The binder covers a mostly helical surface of an anti-sigma factor antagonist from Oleidesulfovibrio. Leucines and isoleucines give this patch a hydrophobic character, while nearby loops add acidic and polar side chains and a tyrosine.

Target sequence: MTVWQSSISDNGALILEGEIDYSVAAQVRTALHRHIESSGGAVVLDMEKVSYIDSTGLALLIELRRKLQEQSREIRISAASVRVRQLFELTQIAPIFGLRKDRAD

The binder is a nanobody, starting from this sequence: QVKLQESGGGLVQPGGSLRLSCASSVPLFSLNILGWYRQAPGKQRELVAGIIGPSVALYADSVKGRFTISRDDAKNTVFLQMNSLTTEDTAVYYCNAERISRKGIEQYWGQGTQVTVSS

A model of the two together, with the target as the first chain:
Amino acid sequence: MTVWQSSISDNGALILEGEIDYSVAAQVRTALHRHIESSGGAVVLDMEKVSYIDSTGLALLIELRRKLQEQSREIRISAASVRVRQLFELTQIAPIFGLRKDRAD
Amino acid sequence: QVKLQESGGGLVQPGGSLRLSCASSVPLFSLNILGWYRQAPGKQRELVAGIIGPSVALYADSVKGRFTISRDDAKNTVFLQMNSLTTEDTAVYYCNAERISRKGIEQYWGQGTQVTVSS
Repeated sequence: MTVWQSSISDNGALILEGEIDYSVAAQVRTALHRHIESSGGAVVLDMEKVSYIDSTGLALLIELRRKLQEQSREIRISAASVRVRQLFELTQIAPIFGLRKDRAD
Repeated sequence: QVKLQESGGGLVQPGGSLRLSCASSVPLFSLNILGWYRQAPGKQRELVAGIIGPSVALYADSVKGRFTISRDDAKNTVFLQMNSLTTEDTAVYYCNAERISRKGIEQYWGQGTQVTVSS
């Protein structure tokens, strides 16, 4: 069943945990949008505890980035699991999220 | 084994247009991410545009508004429509596909097609 959750760090980062795939996409989208509506400035995601993510999860991040760009806001990933890092490196989308290709994020 | 074959490159004047095609040996629905990358002489290969799943598109800032990525599942083909070309768009353009599963991420690359924008 669904094994994911979100929380807010002491520094205001949105922490995502668990598996993010199509079965939880609506819940994840709702949590992401709620966070951007309740915050200002750059959105910081902590994805260190995301054990699995697929193209559905990636699409959610791209949609969030597009929405934030409409508000002149940025999205950054402050920490990333092995799975998230692998996806970003192989797709070469790290620069889109403010990540440089020579970082070990 | 997924095979990708680009076509449609060539020489064009600044301000012109080209449409690149990428034919896939497998149905596009079996691939999770489809994209176009380019590499200019002396530079690193960079993402130009991608389609994630059936319809979520993304673009590098340098091409937003000028380039459009699309897919035609009946033809197993991905397209890149390039308008308002400048000399900075001169590069070899590569098609890429990714298959994502719990076992890992597989990437497939075409051989590339040259686009040259010059007066």

All structures here are computed models of the two proteins together, and every outcome is a prediction drawn from them, not a measurement. Residues are numbered sequentially along each chain, not by an antibody scheme. Substitutions are always in the binder, and each step is compared with the parent sequence, the best design up to that point.

## Step 1: Positions 101 and 102

In CDR3, Ser101 makes a backbone hydrogen bond to target Arg83, while Arg102 forms salt bridges with target Glu19 and Asp21 and rests against Tyr52. What do p.Ser101His and p.Arg102Gln do together?

Predicted binding is greatly reduced, and no reliable pose emerges. Losing the positive charge beside two carboxylates is a plausible cause, though the substitutions are not separated.

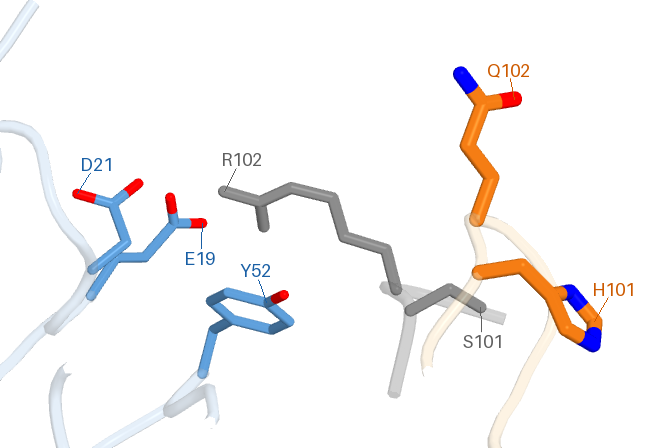
p.Ser101His and p.Arg102Gln overlaid on the parent pose, with old side chains gray, new ones orange, and target Glu19, Asp21 and Tyr52 blue. Dashes in these pictures mark polar contacts in a single prediction; the text goes by what most predictions agree on, which may be fewer bonds.

## Step 2: Positions 32 and 101

Asn32 in CDR1 only grazes target Ser55. What happens when p.Asn32Trp joins p.Ser101Phe, at the backbone link to target Arg83?

The variant is a poorer predicted binder. Trp32 lies against target Ser55 and Phe101 keeps the hydrogen bond, so the contacts do not explain the decline.

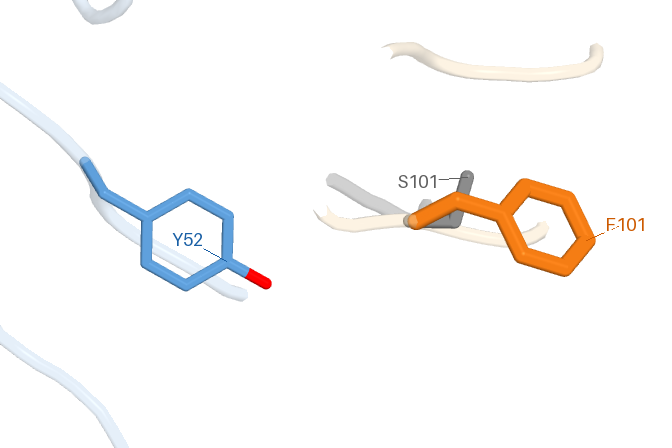
p.Ser101Phe beside target Tyr52.

## Step 3: Positions 32 and 52

Ile52 in CDR2 covers target Ser55, Leu58 and Ala59, with binder Asn32 at the fringe. How do p.Asn32Arg and p.Ile52Asp fare?

The pair is predicted to be highly damaging, leaving the binder's placement uncertain. Burying aspartate against nonpolar residues is probably costly, although the arginine may contribute.

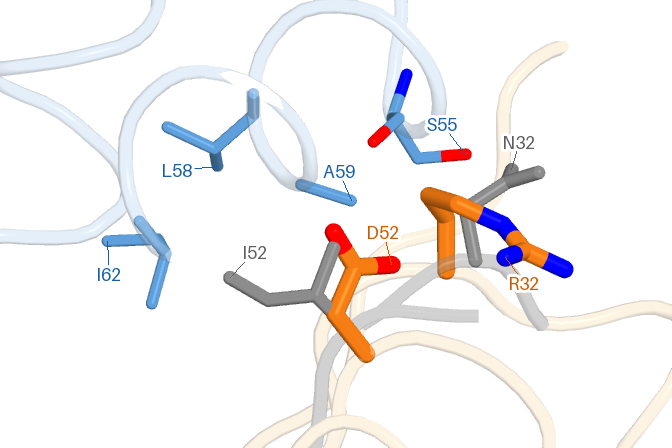
p.Asn32Arg and p.Ile52Asp on the parent pose, with target Ser55, Leu58, Ala59 and Ile62.

## Step 4: Phenylalanine at 105

Ile105 in CDR3 sits on a target helix, against Gln86, Leu87 and Leu90. What does p.Ile105Phe change?

Predicted binding is essentially unchanged, and the parent sequence stays. The ring also reaches target Arg83, and binder Glu98 meets target Leu90, but these extra contacts bring no clear benefit.

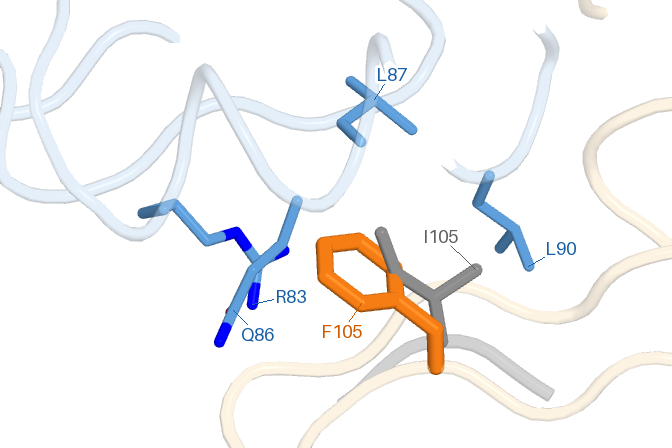
p.Ile105Phe among target Arg83, Gln86, Leu87 and Leu90.

## Step 5: Leucine at 105

Against the same three target residues, p.Ile105Leu moves a side-chain branch one carbon outward. Does that matter?

It gives a much poorer predicted binder, with no dependable pose. Since the two residues are isomers, shape seems to matter beyond hydrophobicity.

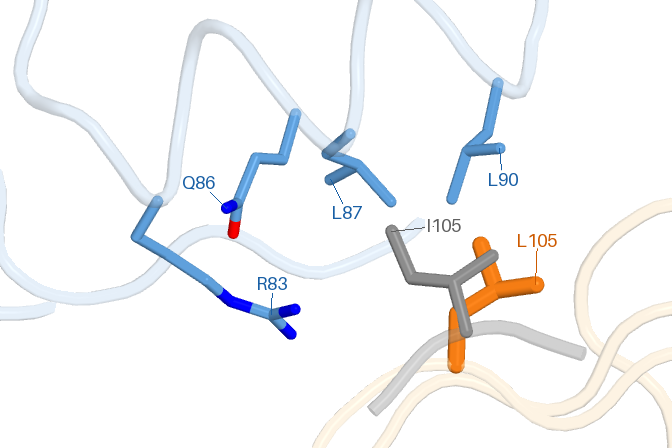
p.Ile105Leu with target Arg83, Gln86, Leu87 and Leu90.

## Step 6: Methionine at 105

What if p.Ile105Met offers target Gln86, Leu87 and Leu90 an unbranched chain?

Predicted binding is improved, and Met105 enters the parent sequence. It keeps those contacts and adds target Arg83, perhaps because its flexible chain follows the helix surface. Elsewhere, binder Leu58 gains target Ile96, binder Glu98 gains target Leu90, and binder Ile100 loses target Ser55.

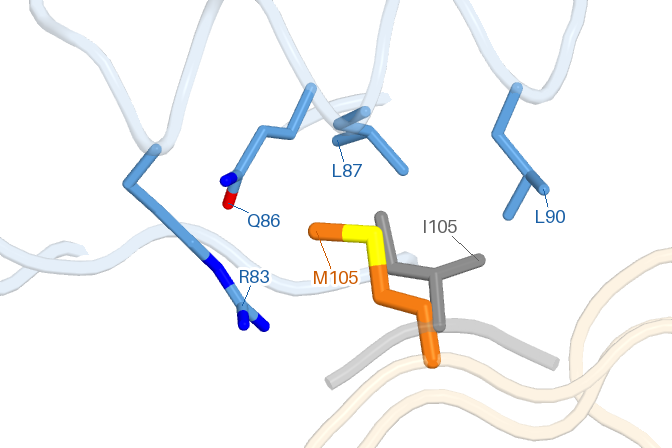
p.Ile105Met against target Arg83, Gln86, Leu87 and Leu90.

## Step 7: Positions 53 and 100

Gly53 in CDR2 has no consistent partner, while Ile100 in CDR3 touches target Asp54 and Leu87. What follows from p.Gly53Ala with p.Ile100Val?

Predicted binding is sharply reduced, and the model finds no convincing placement. Lost glycine flexibility or a shorter side chain at 100 could be responsible.

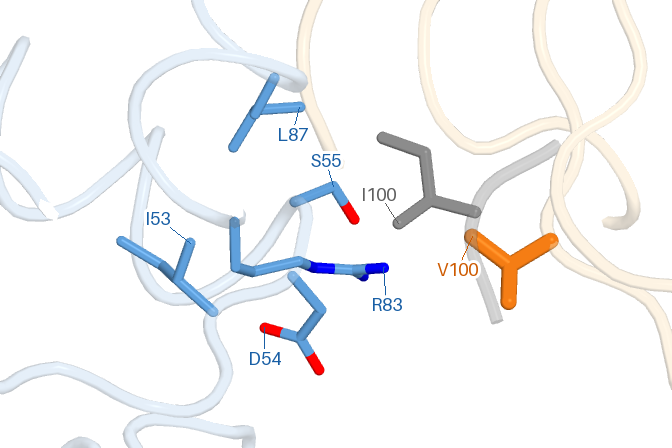
p.Ile100Val on the parent pose, near target Asp54, Ser55 and Leu87.

## Step 8: Position 100 alone

How does p.Ile100Val behave by itself, removing one carbon beside target Asp54 and Leu87?

It too is predicted to be severely damaging, without a reliable pose. Valine alone is therefore enough to hurt this parent sequence, possibly by loosening the packing around target Leu87.

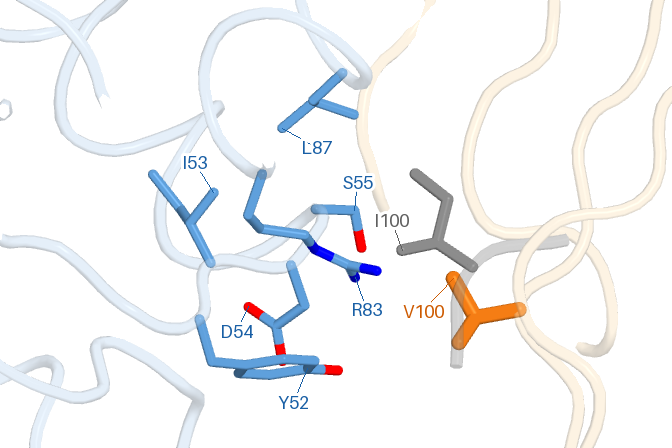
p.Ile100Val on the parent pose, with target Tyr52, Asp54, Arg83 and Leu87.

## Step 9: Isoleucine at 58

Binder Leu58 in CDR2 contacts target Ile62 and Ile96. What is the effect of p.Leu58Ile?

The result is a far poorer predicted binder whose position is unresolved. Branching next to the backbone may fit this hydrophobic patch less well.

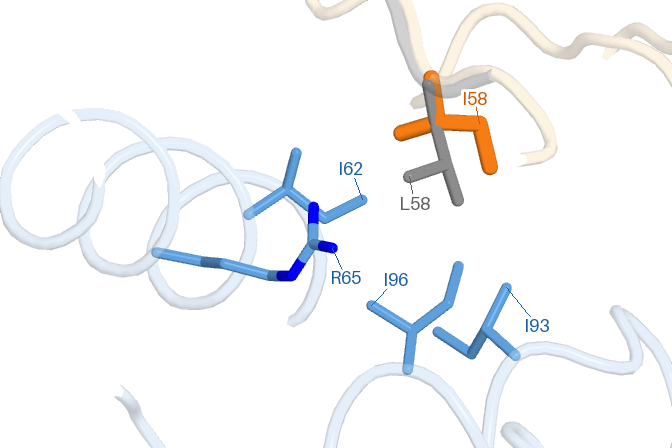
p.Leu58Ile on the parent pose, near target Ile62, Arg65, Ile93 and Ile96.

## Step 10: Tryptophan at 58

And if p.Leu58Trp replaces the leucine facing target Ile62 and Ile96 with a broad ring?

This is predicted to be advantageous, and Trp58 is carried forward. It lies against target Ile62 and Ile93, while framework Leu47 gains contact with target Gln92. The indole probably covers the nonpolar surface more fully.

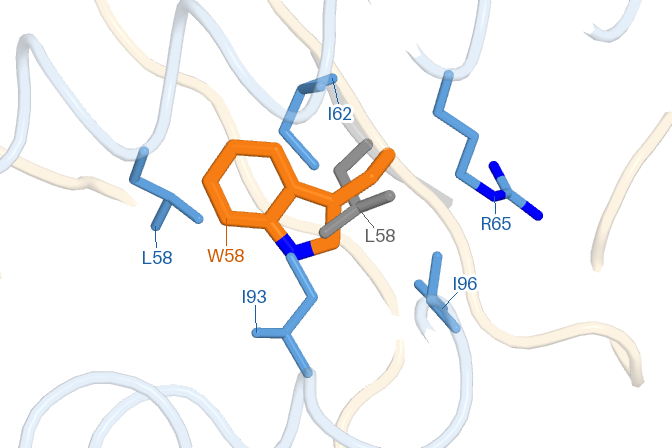
p.Leu58Trp with target Leu58, Ile62, Arg65, Ile93 and Ile96.

## Step 11: Threonine at 101

Binder Ser101 has a backbone hydrogen bond to target Arg83. What comes of p.Ser101Thr, which keeps the hydroxyl and adds a methyl?

Predicted binding is greatly reduced, and no trustworthy pose remains. Bulk alone is an unlikely reason, since Phe101 keeps that bond in step 2. Threonine's branch near the backbone may instead disturb the loop.

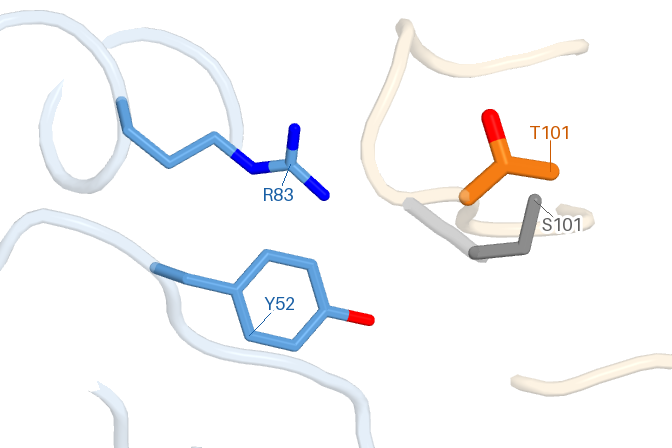
p.Ser101Thr beside target Tyr52 and Arg83.

## Step 12: Positions 55 and 102

Binder Ser55 brushes target Arg66, and binder Arg102 engages target Glu19, Asp21 and Tyr52. How does the design respond to p.Ser55Arg with p.Arg102Val?

It becomes a much poorer predicted binder, lacking a settled pose. Valine cannot form the salt bridges, and the new arginine may repel target Arg66; either could contribute.

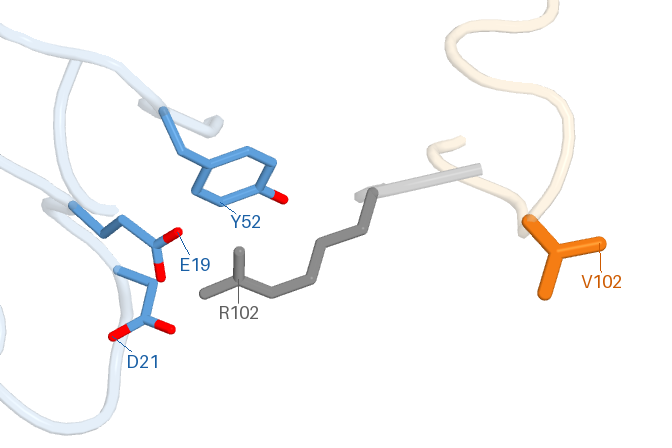
p.Arg102Val on the parent pose, facing target Glu19, Asp21 and Tyr52.

## Step 13: Positions 100 and 105

Binder Ile100 touches target Asp54 and Leu87, while binder Met105 spans target Arg83, Gln86, Leu87 and Leu90. What do p.Ile100Val and p.Met105Ile do in combination?

Predicted binding is improved, and both join the parent sequence. Val100 keeps only target Asp54, Ile105 holds the methionine's partners, and framework Tyr37 gains packing against target Thr91.

The contacts do not readily explain the contrast with step 8. Valine now has Ile105 and Trp58 for company, so its effect apparently depends on one or both. Neither substitution in this step earns the credit alone.

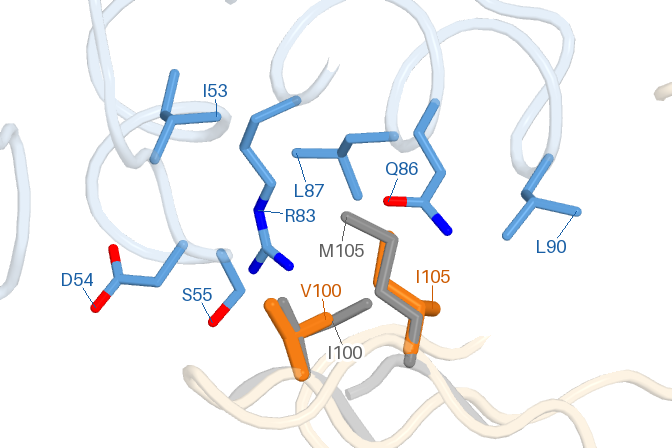
p.Ile100Val and p.Met105Ile with target Asp54, Arg83, Gln86, Leu87 and Leu90.

## Step 14: Position 58 revisited

Binder Trp58 now covers target Ile62, Ile93 and Ile96. How does p.Trp58Ile fare in this setting?

Predicted binding is reduced. Ile58 keeps target Ile62 and Ile96 but misses Ile93. Framework Arg45 loses its backbone hydrogen bond to target Gln92, binder Leu47 loses its packing there, and binder Ile105 leaves target Arg83. As in step 9, isoleucine seems to fill this site poorly.

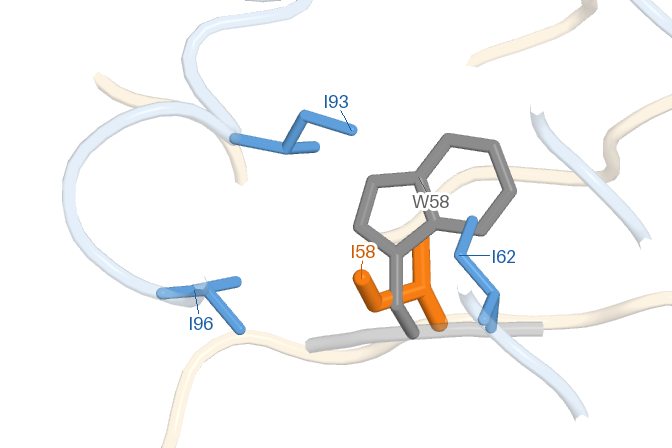
p.Trp58Ile against target Ile62, Ile93 and Ile96.

## Step 15: Threonine at 56

Val56 in CDR2 rests on target Ala59, Ile62 and Glu63. What happens when p.Val56Thr exchanges a methyl for a hydroxyl?

The substitution is predicted to be tolerated, with no clear gain, and is not kept. Thr56 loses target Glu63, and binder Ile105 loses target Arg83. Threonine's similar shape may be what preserves contact with target Ala59 and Ile62.

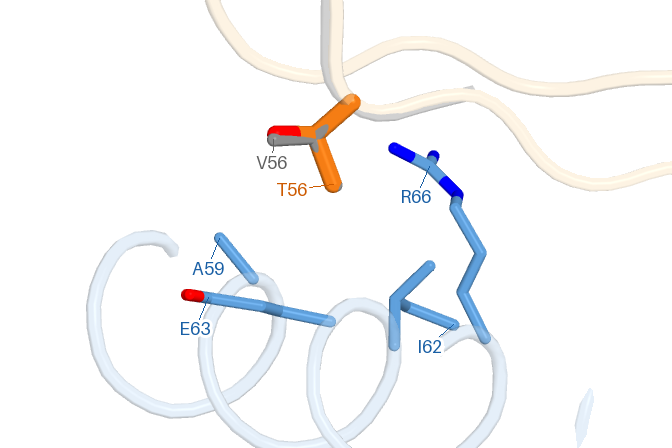
p.Val56Thr near target Ala59, Ile62, Glu63 and Arg66.

## Step 16: Aspartate at 32

Binder Asn32 makes only glancing contact with target Ser55. Does the negative charge of p.Asn32Asp make a difference?

Predicted binding is about the same, so the parent sequence stands. Asp32 remains peripheral, which may explain the tolerance, even though packing is lost between binder Tyr37 and target Thr91 and between binder Ile105 and target Arg83.

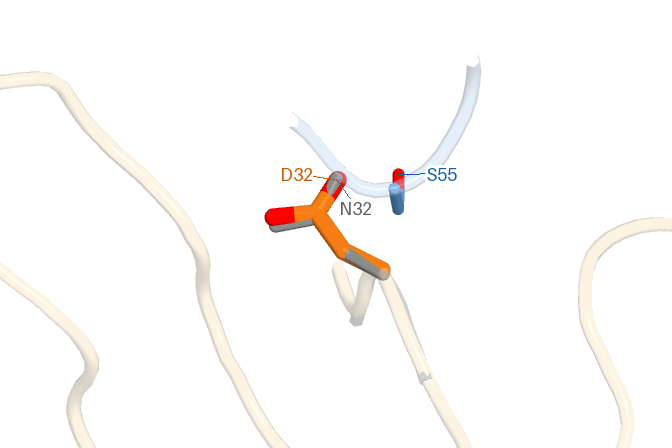
p.Asn32Asp beside target Ser55.

## Step 17: Positions 59 and 102

Binder Tyr59 skims target Ile96, while binder Arg102 pairs with target Glu19 and Asp21 alongside Tyr52. What results from p.Tyr59Trp with p.Arg102Ser?

Together they are predicted to be very damaging. The binder adopts a different pose, in which neither new residue has a stable partner. Lost salt bridges are again a likely cause, though Arg102 is never replaced alone.

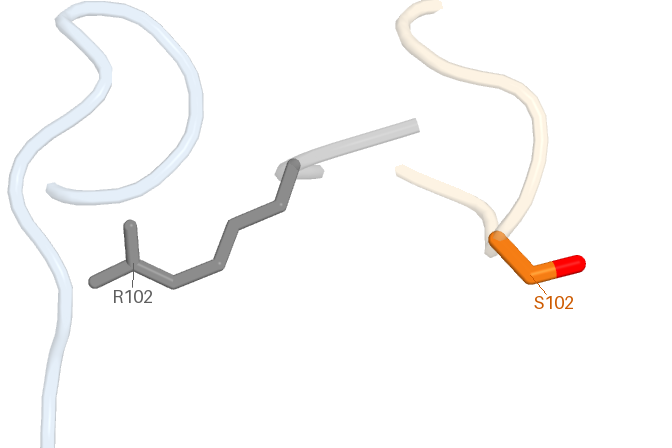
p.Arg102Ser, with the parent binder overlaid on the variant's pose.

## Step 18: Valine at 33

Ile33 in CDR1 reaches both Ser55 and Thr91 of the target. What does p.Ile33Val do?

It yields a poorer predicted binder and is not kept. Valine hardly reaches either residue, suggesting that the extra carbon helps span them. Binder Tyr37 and Ile105 also lose their packing against target Thr91 and Arg83, respectively.

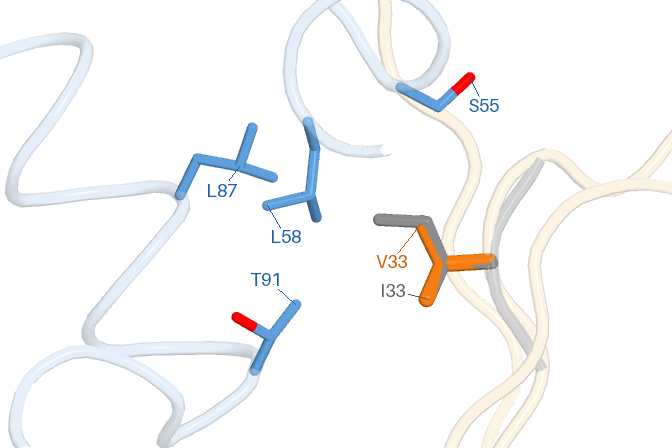
p.Ile33Val among target Ser55, Leu58, Leu87 and Thr91.

## The resulting design

The best design comes from step 13 and is a far better predicted binder than the start, with a confidently modelled interface. It carries p.Leu58Trp and p.Ile100Val, position 105 having returned to isoleucine.

Final sequence: QVKLQESGGGLVQPGGSLRLSCASSVPLFSLNILGWYRQAPGKQRELVAGIIGPSVAWYADSVKGRFTISRDDAKNTVFLQMNSLTTEDTAVYYCNAERVSRKGIEQYWGQGTQVTVSS

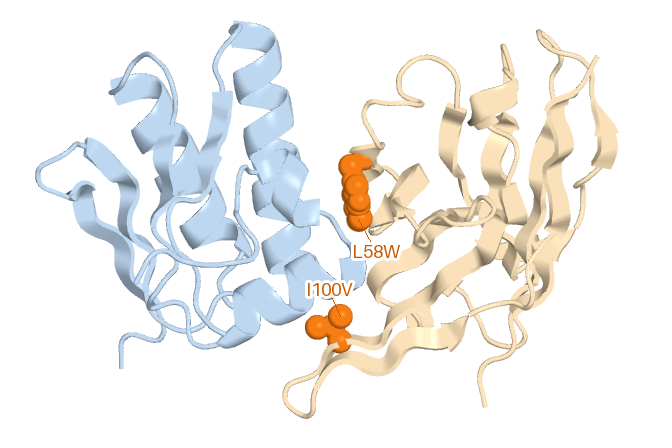
The final complex, with the target pale blue, the binder pale orange, and the side chains from p.Leu58Trp and p.Ile100Val as orange spheres.

## What this target wants

The predictions favor closely fitted hydrophobic side chains over the helices: tryptophan at binder position 58 for target Ile62, Ile93 and Ile96, and isoleucines at 33 and 52 around target Ser55. Binder position 105 suits isoleucine or methionine, with phenylalanine tolerated. Valine at 100 is favored only in the design that also has Ile105 and Trp58.

Around this core, the models favor keeping binder Arg102 opposite target Glu19 and Asp21, and serine at 101 beside target Arg83. Binder Tyr37, Arg45, Leu47 and Gln107 add hydrogen bonds along target Leu90 to Gln92, though no step tests them.

Modest polar substitutions at binder positions 32 and 56 appear tolerated. The predictions argue against Ile58, Thr101, Leu105 and Val33 in the binder and, from paired substitutions only, against aspartate at 52 or removing Arg102. On this surface, even adding, removing or shifting one methyl group can greatly alter predicted binding.